Client: Which residue stands out at this site?

Consultant: An asparagine near the end of a target helix, which both chains of the starting antibody hydrogen-bond to.

Client: The target is a CRISPR-associated protein from Campylobacterales: MKKLFLLFSHTLTPVQEQDAKEHMAIEAFVKLPDDLQKLWSNIPPEFTELDVYLEPLKAYIRNEVQKGDVVLIQGDFGGCYEMINFVKSLGLEAVHSTTSRDVVEKTVNGKVEKFSRFEHVIFRKY

The starting Fv, numbered sequentially along each chain, is: VH: QVQLQESGPGLVKPSETLSLTCTVSGFSVSDYRWHWVRQAPGKGLEWLGVIYSDGETYYNTPFTSRLTISVDTSKNQFSLKLSSVTAADTAVYYCARTEDNPLGHWGQGTLVTVSS VL: EIVLTQSPDFQSVTPKEKVTITCRASQSVFMLLHWYQQKPDQSPKLLIKHAKTLQSGIPSRFSGSGSGTDFTLTINSLEAEDAATYYCQQNLERPLTFGQGTKLEIK

In silico complex, binder last:
């Protein structure tokens, strides 16, 4: 059973889930346990090094993954760097969701305002 | 309806190989990861090792030279071989399945006695 | 490896009393700490997963608390059928480890 592990602070959209199933043959999506999700989502901005901070997440991923699994990695740039290198050292694929930006204009309180809408395109390998 | 059942000889002579099979019903052995755990009489639980659905195995440190865990997908079974046994290997042996991290399903256990 | 230390090792208890069993990890296991009940001549049975989540079919008198290194299993009104050995177990990282067990007996 090929799994997509989510080092990701958002809920996957139906479009993202469908793309993962169709183009990466993903059969299950794995969220982090709540405390590990908080660790990933709240990397302290004052830390100059993340190796000790991320070690529990690395231990968990090492324990849970199998050959052929894929890891979606998005978040803090330093955290992503560390986890991409770690996941690749396990022989697994690391990916991110690419998006296209669409600018939509709406009238809000009598004023025209511009809003960005980001739409998933593909999962790209790091 | 998930059931795990250990089977194998209840008596093994010292220096020989202890061999057990876990038969799985209700789920495919290919979809999960599977563990062996033992318990010496009157003692606590001791994790022996795990086999992942891709065939990768990981063994507890004291057993790395003696333990082999394998899977037979055609029979929906996984097995344990522990070589060079001594009286210290006398225990109840359990097979178990990981379920959302903990060991959520256990076999009923089988006692293996190592004796001349 | 992560060592789990339970307290007490043994407790003789009176029905209807509150029982507290602790498990201390040698390093943080976050919420990846689980509790099992093992009655004589039976296999272990999962009671609580992820420190606090009570499993289906387990009486509501059982509860779990804690995260990190300090965890507690509580039985709020002990019943005679609760006489058993209780184990904590971590699966943050390999090797999986169990506490040494806490045996509860009825006075």
């Amino acid at each position: 059973m090929k799994k997509l592990f989510l080092l990701f602070s958002h809920t996957l959209t139906p479009v993202q889930e469908q793309d993962a199933k169709e183009h990466m043959a993903i059969e299950a999506f794995v969220k982090l346990p709540d405390d590990l999700q908080k660790l990933w989502s709240n990397i302290p901005p004052e830390f100059t090094e993340l190796d000790v901070y991320l070690e529990p997440l690395k231990a968990y991923i090492r324990n849970e993954v199998q050959k052929g699994d894929v890891v979606l990695i998005q978040g803090d740039f330093g955290g992503c760097y560390e986890m991409i290198n770690f996941v690749k050292s396990l022989g697994l694929e690391a990916v991110h969701s690419t998006t296209s930006r669409d600018v939509v204009e709406k009238t809000v309180n009598g004023k025209v305002e511009k809003f960005s809408r980001f739409e998933h395109v593909i999962f790209r390998k790091y | 309806q998930v059931q795990l059942q250990e089977s194998g000889p209840g008596l093994v002579k010292p220096s020989e190989t202890l061999s057990l099979t876990c038969t799985v019903s209700g789920f495919s052995v290919s979809d999960y990861r599977w563990h062996w755990v033992r318990q010496a009489p009157g003692k606590g639980l001791e994790w022996l090792g795990v086999i992942y659905s891709d065939g990768e195995t990981y063994y507890n440190t004291p057993f790395t030279s003696r333990l082999t865990i394998s899977v037979d997908t055609s029979k929906n079974q996984f097995s344990l071989k522990l070589s060079s046994v001594t009286a210290a290997d006398t225990a109840v042996y359990y097979c178990a399945r990981t379920e959302d991290n903990p060991l959520g399903h256990w076999g009923q256990g089988t006692l293996v006695t190592v004796s001349s | 490896e992560i060592v789990l230390t339970q307290s007490p090792d043994f407790q003789s208890v009176t029905p209807k009393e509150k029982v507290t069993i602790t498990c201390r990890a040698s390093q943080s296991v976050f919420m990846l700490l689980h509790w099992y009940q093992q009655k004589p001549d039976q296999s272990p049975k999962l009671l609580i997963k992820h420190a606090k989540t009570l499993q289906s079919g387990i009486p509501s008198r059982f509860s779990g608390s804690g995260s990190g290194t300090d965890f507690t299993l509580t039985i709020n009104s002990l019943e005679a059928e609760d006489a058993a050995t209780y184990y904590c177990q971590q699966n943050l990282e390999r090797p999986l480890t169990f506490g040494q067990g806490t045996k509860l007996e009825i006075k």

Consultant: All structures and outcomes here are model predictions, so experiments might show something different.

Client: True or false: heavy-chain Y to D at position 52, with light-chain F to Y at position 30, strengthens binding.

Consultant: False; predicted binding gets far weaker. Heavy-chain Y52 hydrogen-bonds to target N63, while light-chain F30 rests against target D35, L36, L39 and P56. That mostly nonpolar patch may dislike a hydroxyl, but the mutant has no reliable pose to inspect. The starting design remains the current lead.

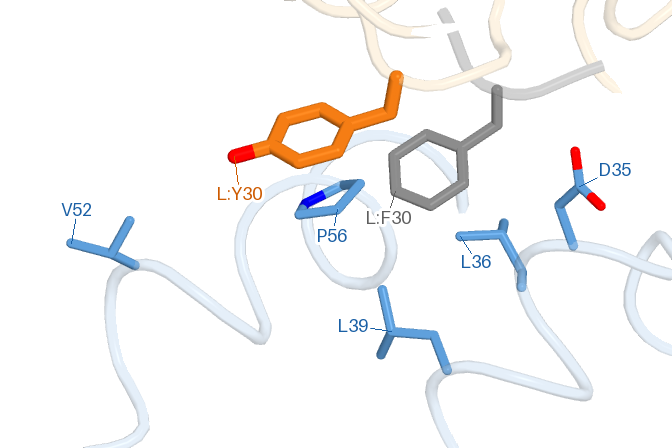
Light-chain F to Y at position 30, with the old side chain gray, the new one orange, and target D35, L36, L39 and P56 blue. These views use one predicted model apiece and draw its polar contacts as dashes; the text goes by what most predictions agree on, which may be fewer bonds.

Client: After heavy-chain S to G at position 53 and light-chain L to F at position 32, does binding go down?

Consultant: Yes, predicted binding drops sharply. Glycine lacks the hydroxyl that heavy-chain S53 offers target Q66, and phenylalanine may crowd target P33 and Y60, where light-chain L32 fits. With the mutant's placement uncertain, both explanations are guesses.

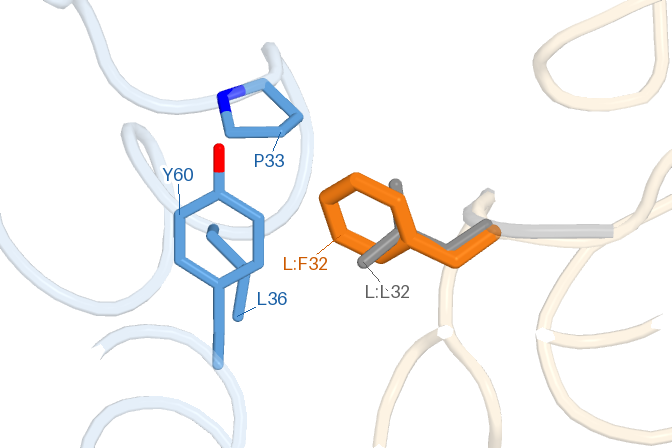
Light-chain L to F at position 32, overlaid on the earlier pose beside target P33, L36 and Y60.

Client: After light-chain F to H at position 30 and N to L at position 91, does the antibody bind more or less avidly?

Consultant: Far less avidly, the model suggests, and no dependable pose emerges. Histidine brings polarity to the patch around target L36, while leucine cannot make the side-chain hydrogen bond from light-chain N91 to target N63. Either could be responsible.

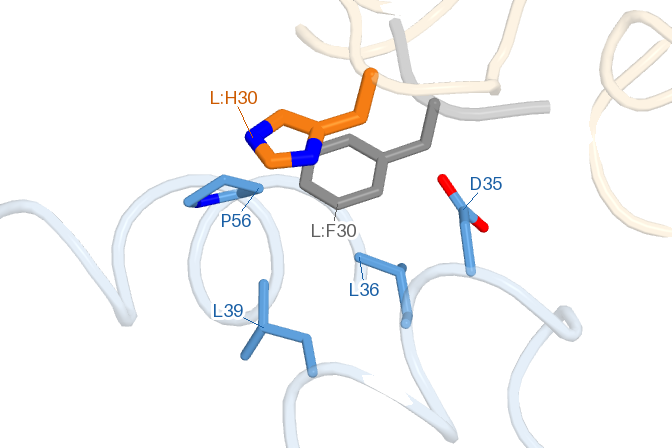
Light-chain F to H at position 30, with target D35, L36, L39 and P56.

Client: Do heavy-chain R to H at position 33, S to Y at position 53 and N to A at position 101 weaken or strengthen the association?

Consultant: They greatly strengthen the predicted association, and the pose shifts. Heavy-chain R33's salt bridge and N101's hydrogen bond to target E64 disappear. Instead, heavy-chain H33 hydrogen-bonds to the target backbone at R62 and V65. Heavy-chain Y53 trades serine's bonds to target Q66 for a broad contact across V65, Q66 and K67, plus a hydrogen bond to the L90 backbone. The ring's reach plausibly helps, though no mutation can be credited alone. This becomes the current lead.

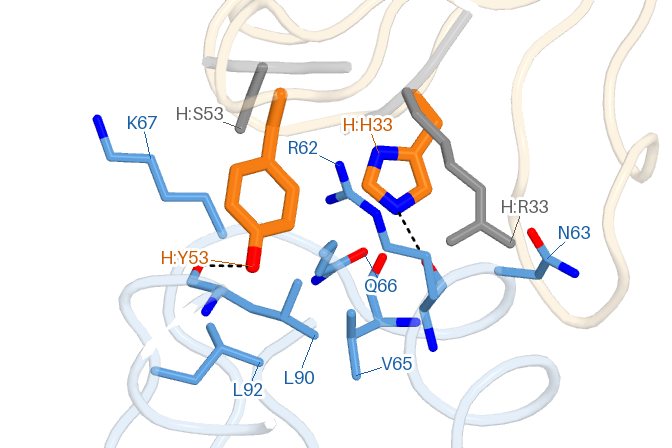
Heavy-chain R to H at position 33 and S to Y at position 53, overlaid in the new pose near target R62, V65, Q66, K67 and L90.

Client: True or false: heavy-chain Y to L at position 52, with light-chain L to F at position 32, strengthens binding.

Consultant: False; modelled binding gets much weaker, with no trustworthy pose. In the current lead, heavy-chain Y52 lies against target R62, and light-chain L32 against target L36 and Y60. Removing one ring may leave a gap, and adding the other may cause crowding.

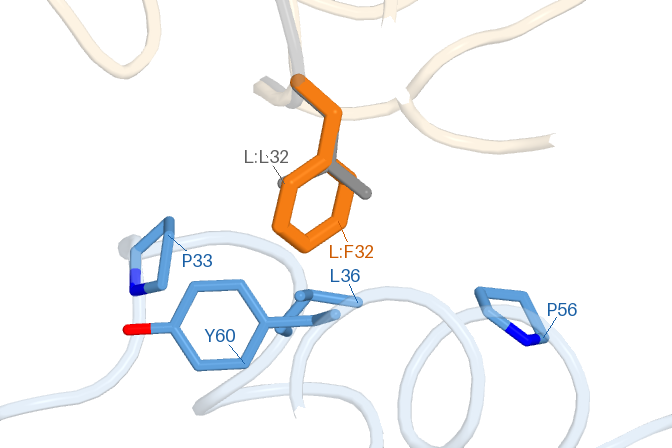
Light-chain L to F at position 32, overlaid on the earlier pose beside target L36, P56 and Y60.

Client: After heavy-chain Y to D at position 32 and light-chain L to Q at position 92, does binding fall?

Consultant: Yes, it is predicted to fall steeply. Heavy-chain D32 keeps tyrosine's contact with target Q66 and adds a hydrogen bond, but light-chain Q92 only grazes target P56, which leucine sits against. Losing that nonpolar contact may outweigh the new bond.

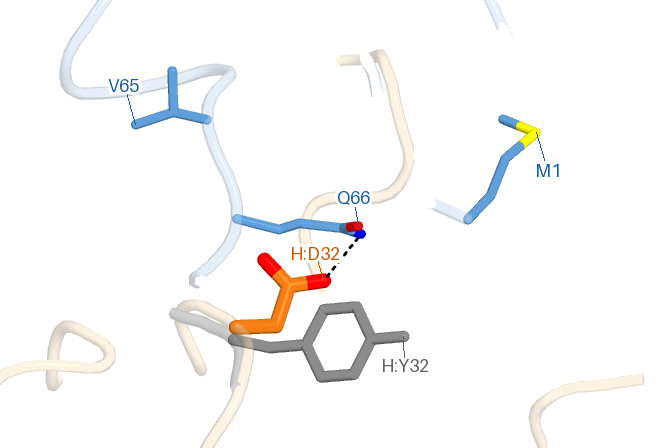
Heavy-chain Y to D at position 32, with target M1, V65 and Q66.

Client: With heavy-chain S to R at position 30 and light-chain K to T at position 52, is binding more or less avid?

Consultant: Apparently neither; computed binding looks unchanged, so the current lead stays. Heavy-chain R30 puts positive charge near target K67, which serine only brushes, and light-chain K52's salt bridge to target D34 is lost. A new bridge from heavy-chain D100 to target K3 may compensate.

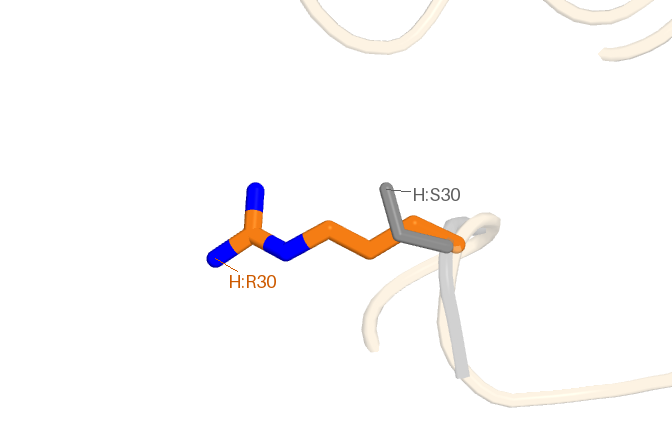
Heavy-chain S to R at position 30, with no target residue near enough to draw.

Client: Do heavy-chain Y to E at position 52 and light-chain F to R at position 30 weaken or strengthen the association?

Consultant: They weaken it in the model, despite forming salt bridges to target R62 and D35, respectively. Heavy-chain D54 and E56 lose their own bridges to target R62, and light-chain R30 lacks phenylalanine's contacts with target L36 and L39. The new charge pairs seem a poor exchange.

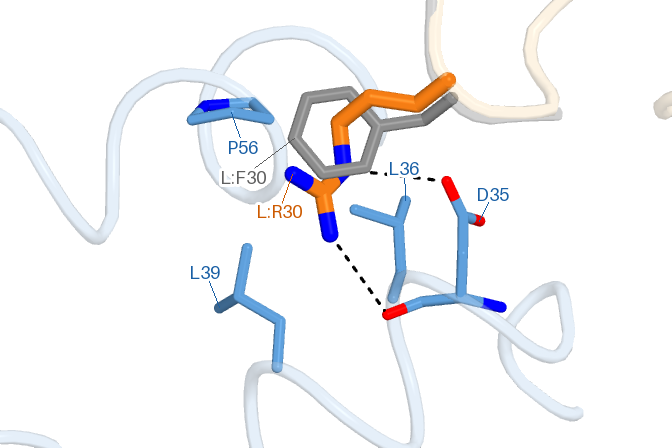
Light-chain F to R at position 30, with target D35, L36, L39 and P56.

Client: After heavy-chain Y to R at position 52 and A to L at position 101, does binding go down?

Consultant: Yes, predicted binding goes far down. Heavy-chain R52 hardly meets target R62, tyrosine's partner, and both salt bridges to that residue vanish again, perhaps through repulsion between the arginines. Heavy-chain L101, like alanine, only skims target E64.

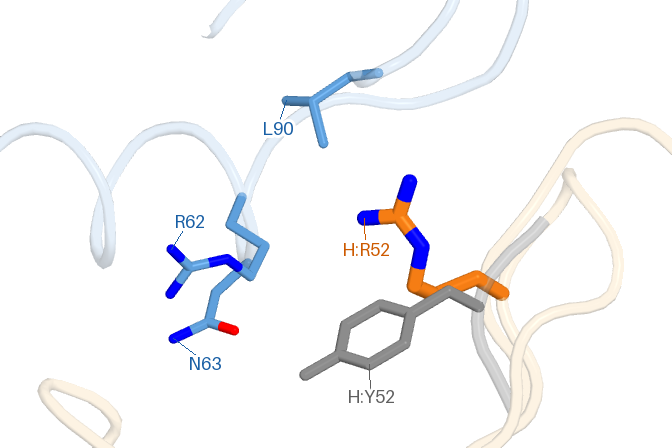
Heavy-chain Y to R at position 52, with target R62, N63 and L90.

Client: After heavy-chain Y to N at position 32, D to G at position 54 and T to I at position 98, is binding more or less avid?

Consultant: Neither, by the prediction, so none is kept. Heavy-chain N32 largely lets go of target Q66, heavy-chain G54 cannot bridge to target R62, and heavy-chain position 98 stays marginal. New contacts elsewhere with target K67 and N63 may offset the losses.

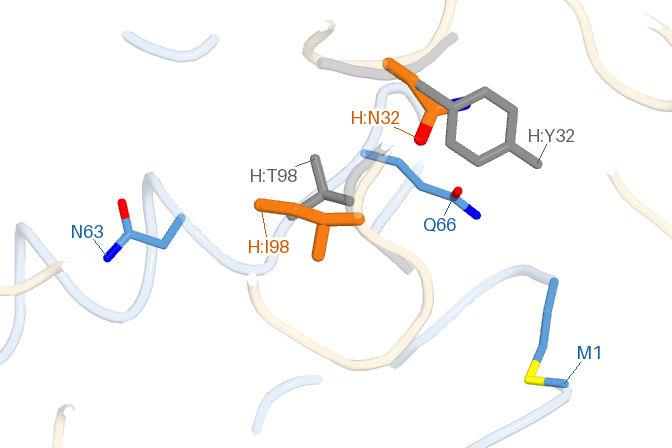
Heavy-chain Y to N at position 32 and T to I at position 98, with target M1, N63 and Q66.

Client: Do heavy-chain Y to H at position 32 and light-chain L to V at position 32 weaken or strengthen the association?

Consultant: They do neither in the model, and the current lead stands. Heavy-chain H32 stays against target Q66 and adds a hydrogen bond, while the shorter light-chain V32 mostly withdraws from target L36 and Y60. The effects may cancel.

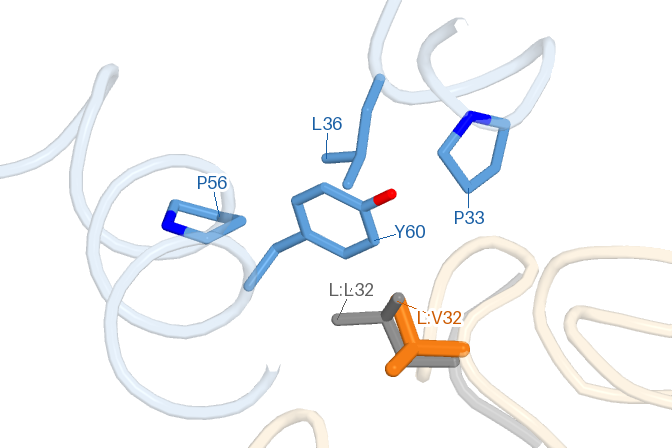
Light-chain L to V at position 32, with target P33, L36, P56 and Y60.

Client: True or false: heavy-chain D to G at position 100, with light-chain N to L at position 91, strengthens binding.

Consultant: True, predicted binding improves, making this the current lead. Light-chain L91 exchanges hydrogen bonds to target N63 and E64 for packing against N63. Heavy-chain G100 removes an acid lying near target E64, possibly easing repulsion. Elsewhere, heavy-chain D31, Y52 and T98 gain contacts with target K67, N63 and E64, respectively. The same leucine appears in the third mutant, which suggests histidine is the trouble there, although the surrounding design differs.

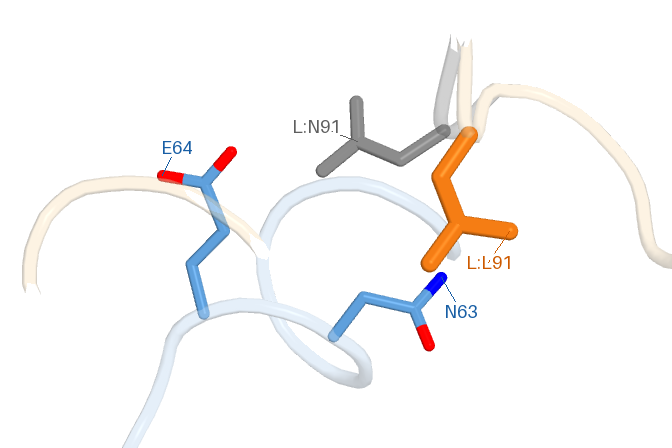
Light-chain N to L at position 91, with target N63 and E64.

Client: After heavy-chain Y to T at position 32, T to Y at position 98 and P to H at position 102, does binding decline?

Consultant: Yes, computed binding declines. Heavy-chain T32 still meets target Q66, but heavy-chain Y98 loses threonine's contact with target E64, and heavy-chain Y52 its bond to target N63. Heavy-chain P102 scarcely touches the target, yet replacing a rigid proline may reshape its loop.

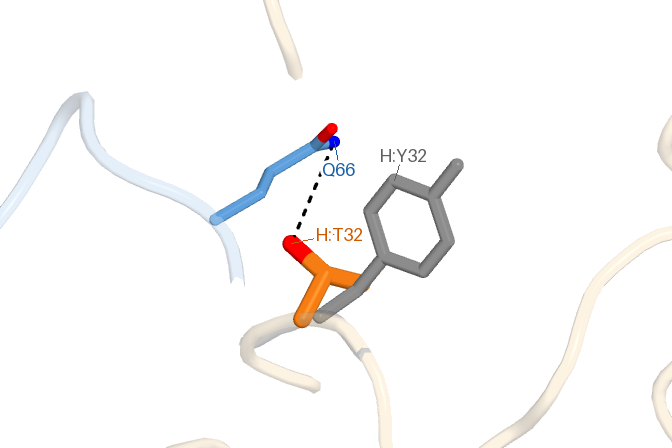
Heavy-chain Y to T at position 32, with target Q66.

Client: With heavy-chain S to L at position 30 and E to A at position 56, is binding more or less avid?

Consultant: Apparently neither; predicted binding holds level, and neither is kept. Heavy-chain position 30 still only brushes target K67. Heavy-chain A56 gives up a salt bridge to target R62, where the one from heavy-chain D54 may suffice.

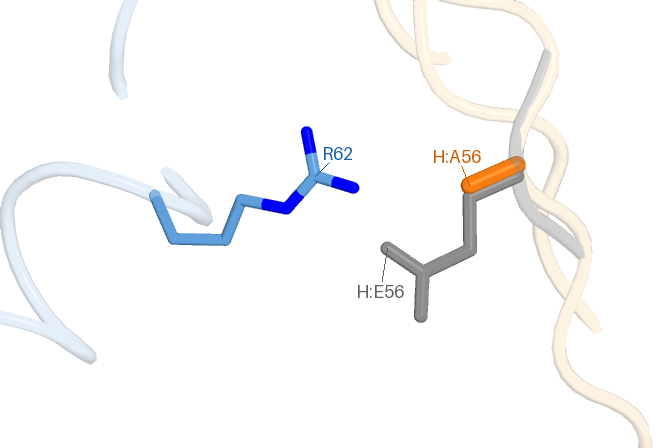
Heavy-chain E to A at position 56, with target R62.

Client: Do heavy-chain D to S at position 31, H to F at position 33 and Y to D at position 52 weaken or strengthen the association?

Consultant: They weaken the modelled association. Heavy-chain S31 keeps the backbone bond to target K67, but heavy-chain F33 cannot make histidine's hydrogen bonds. Heavy-chain D52 makes no lasting contact, and both salt bridges to target R62 go. These losses probably contribute together.

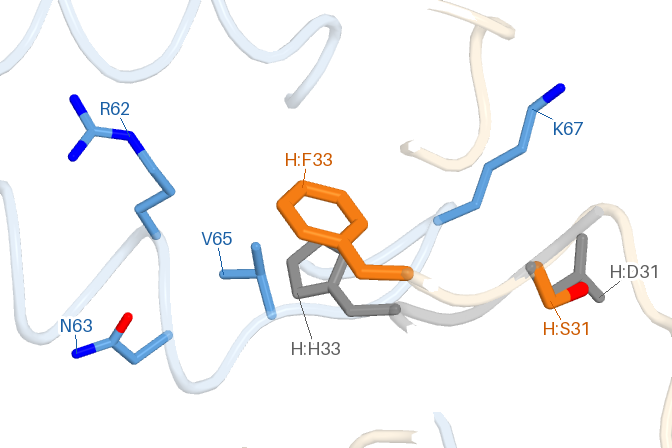
Heavy-chain H to F at position 33 and D to S at position 31, with target R62, N63, V65 and K67.

Client: Which design is best overall?

Consultant: The one carrying heavy-chain H33, Y53, G100 and A101 with light-chain L91, predicted to bind far better than the start: VH: QVQLQESGPGLVKPSETLSLTCTVSGFSVSDYHWHWVRQAPGKGLEWLGVIYYDGETYYNTPFTSRLTISVDTSKNQFSLKLSSVTAADTAVYYCARTEGAPLGHWGQGTLVTVSS VL: EIVLTQSPDFQSVTPKEKVTITCRASQSVFMLLHWYQQKPDQSPKLLIKHAKTLQSGIPSRFSGSGSGTDFTLTINSLEAEDAATYYCQQLLERPLTFGQGTKLEIK

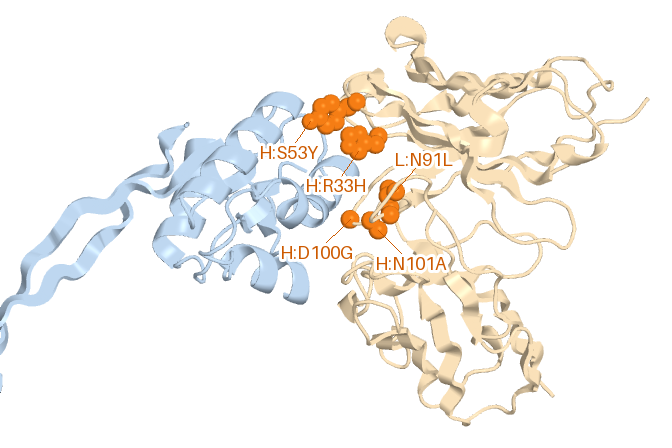
The final complex, with the target pale blue, the binder pale orange and the mutated side chains as orange spheres.

Client: What does this target want from a binder?

Consultant: The predictions favor covering two areas, though mutations made in groups leave each position's role an inference. Along target R62 to K67, they favor heavy-chain histidine at 33 for backbone hydrogen bonds, tyrosines at 52 and 53 for broad contact, and at least one acid at 54 or 56 facing target R62. Near target N63 and E64, they favor light-chain leucine at 91 and small, uncharged heavy-chain residues at 100 and 101.

On target L36, L39, P56 and Y60, they favor nonpolar light-chain residues: phenylalanine at 30, leucine at 92 and a modest aliphatic side chain at 32. They argue against polar replacements or a ring at light-chain 32 on that patch, and against replacing heavy-chain Y52, even to gain a salt bridge.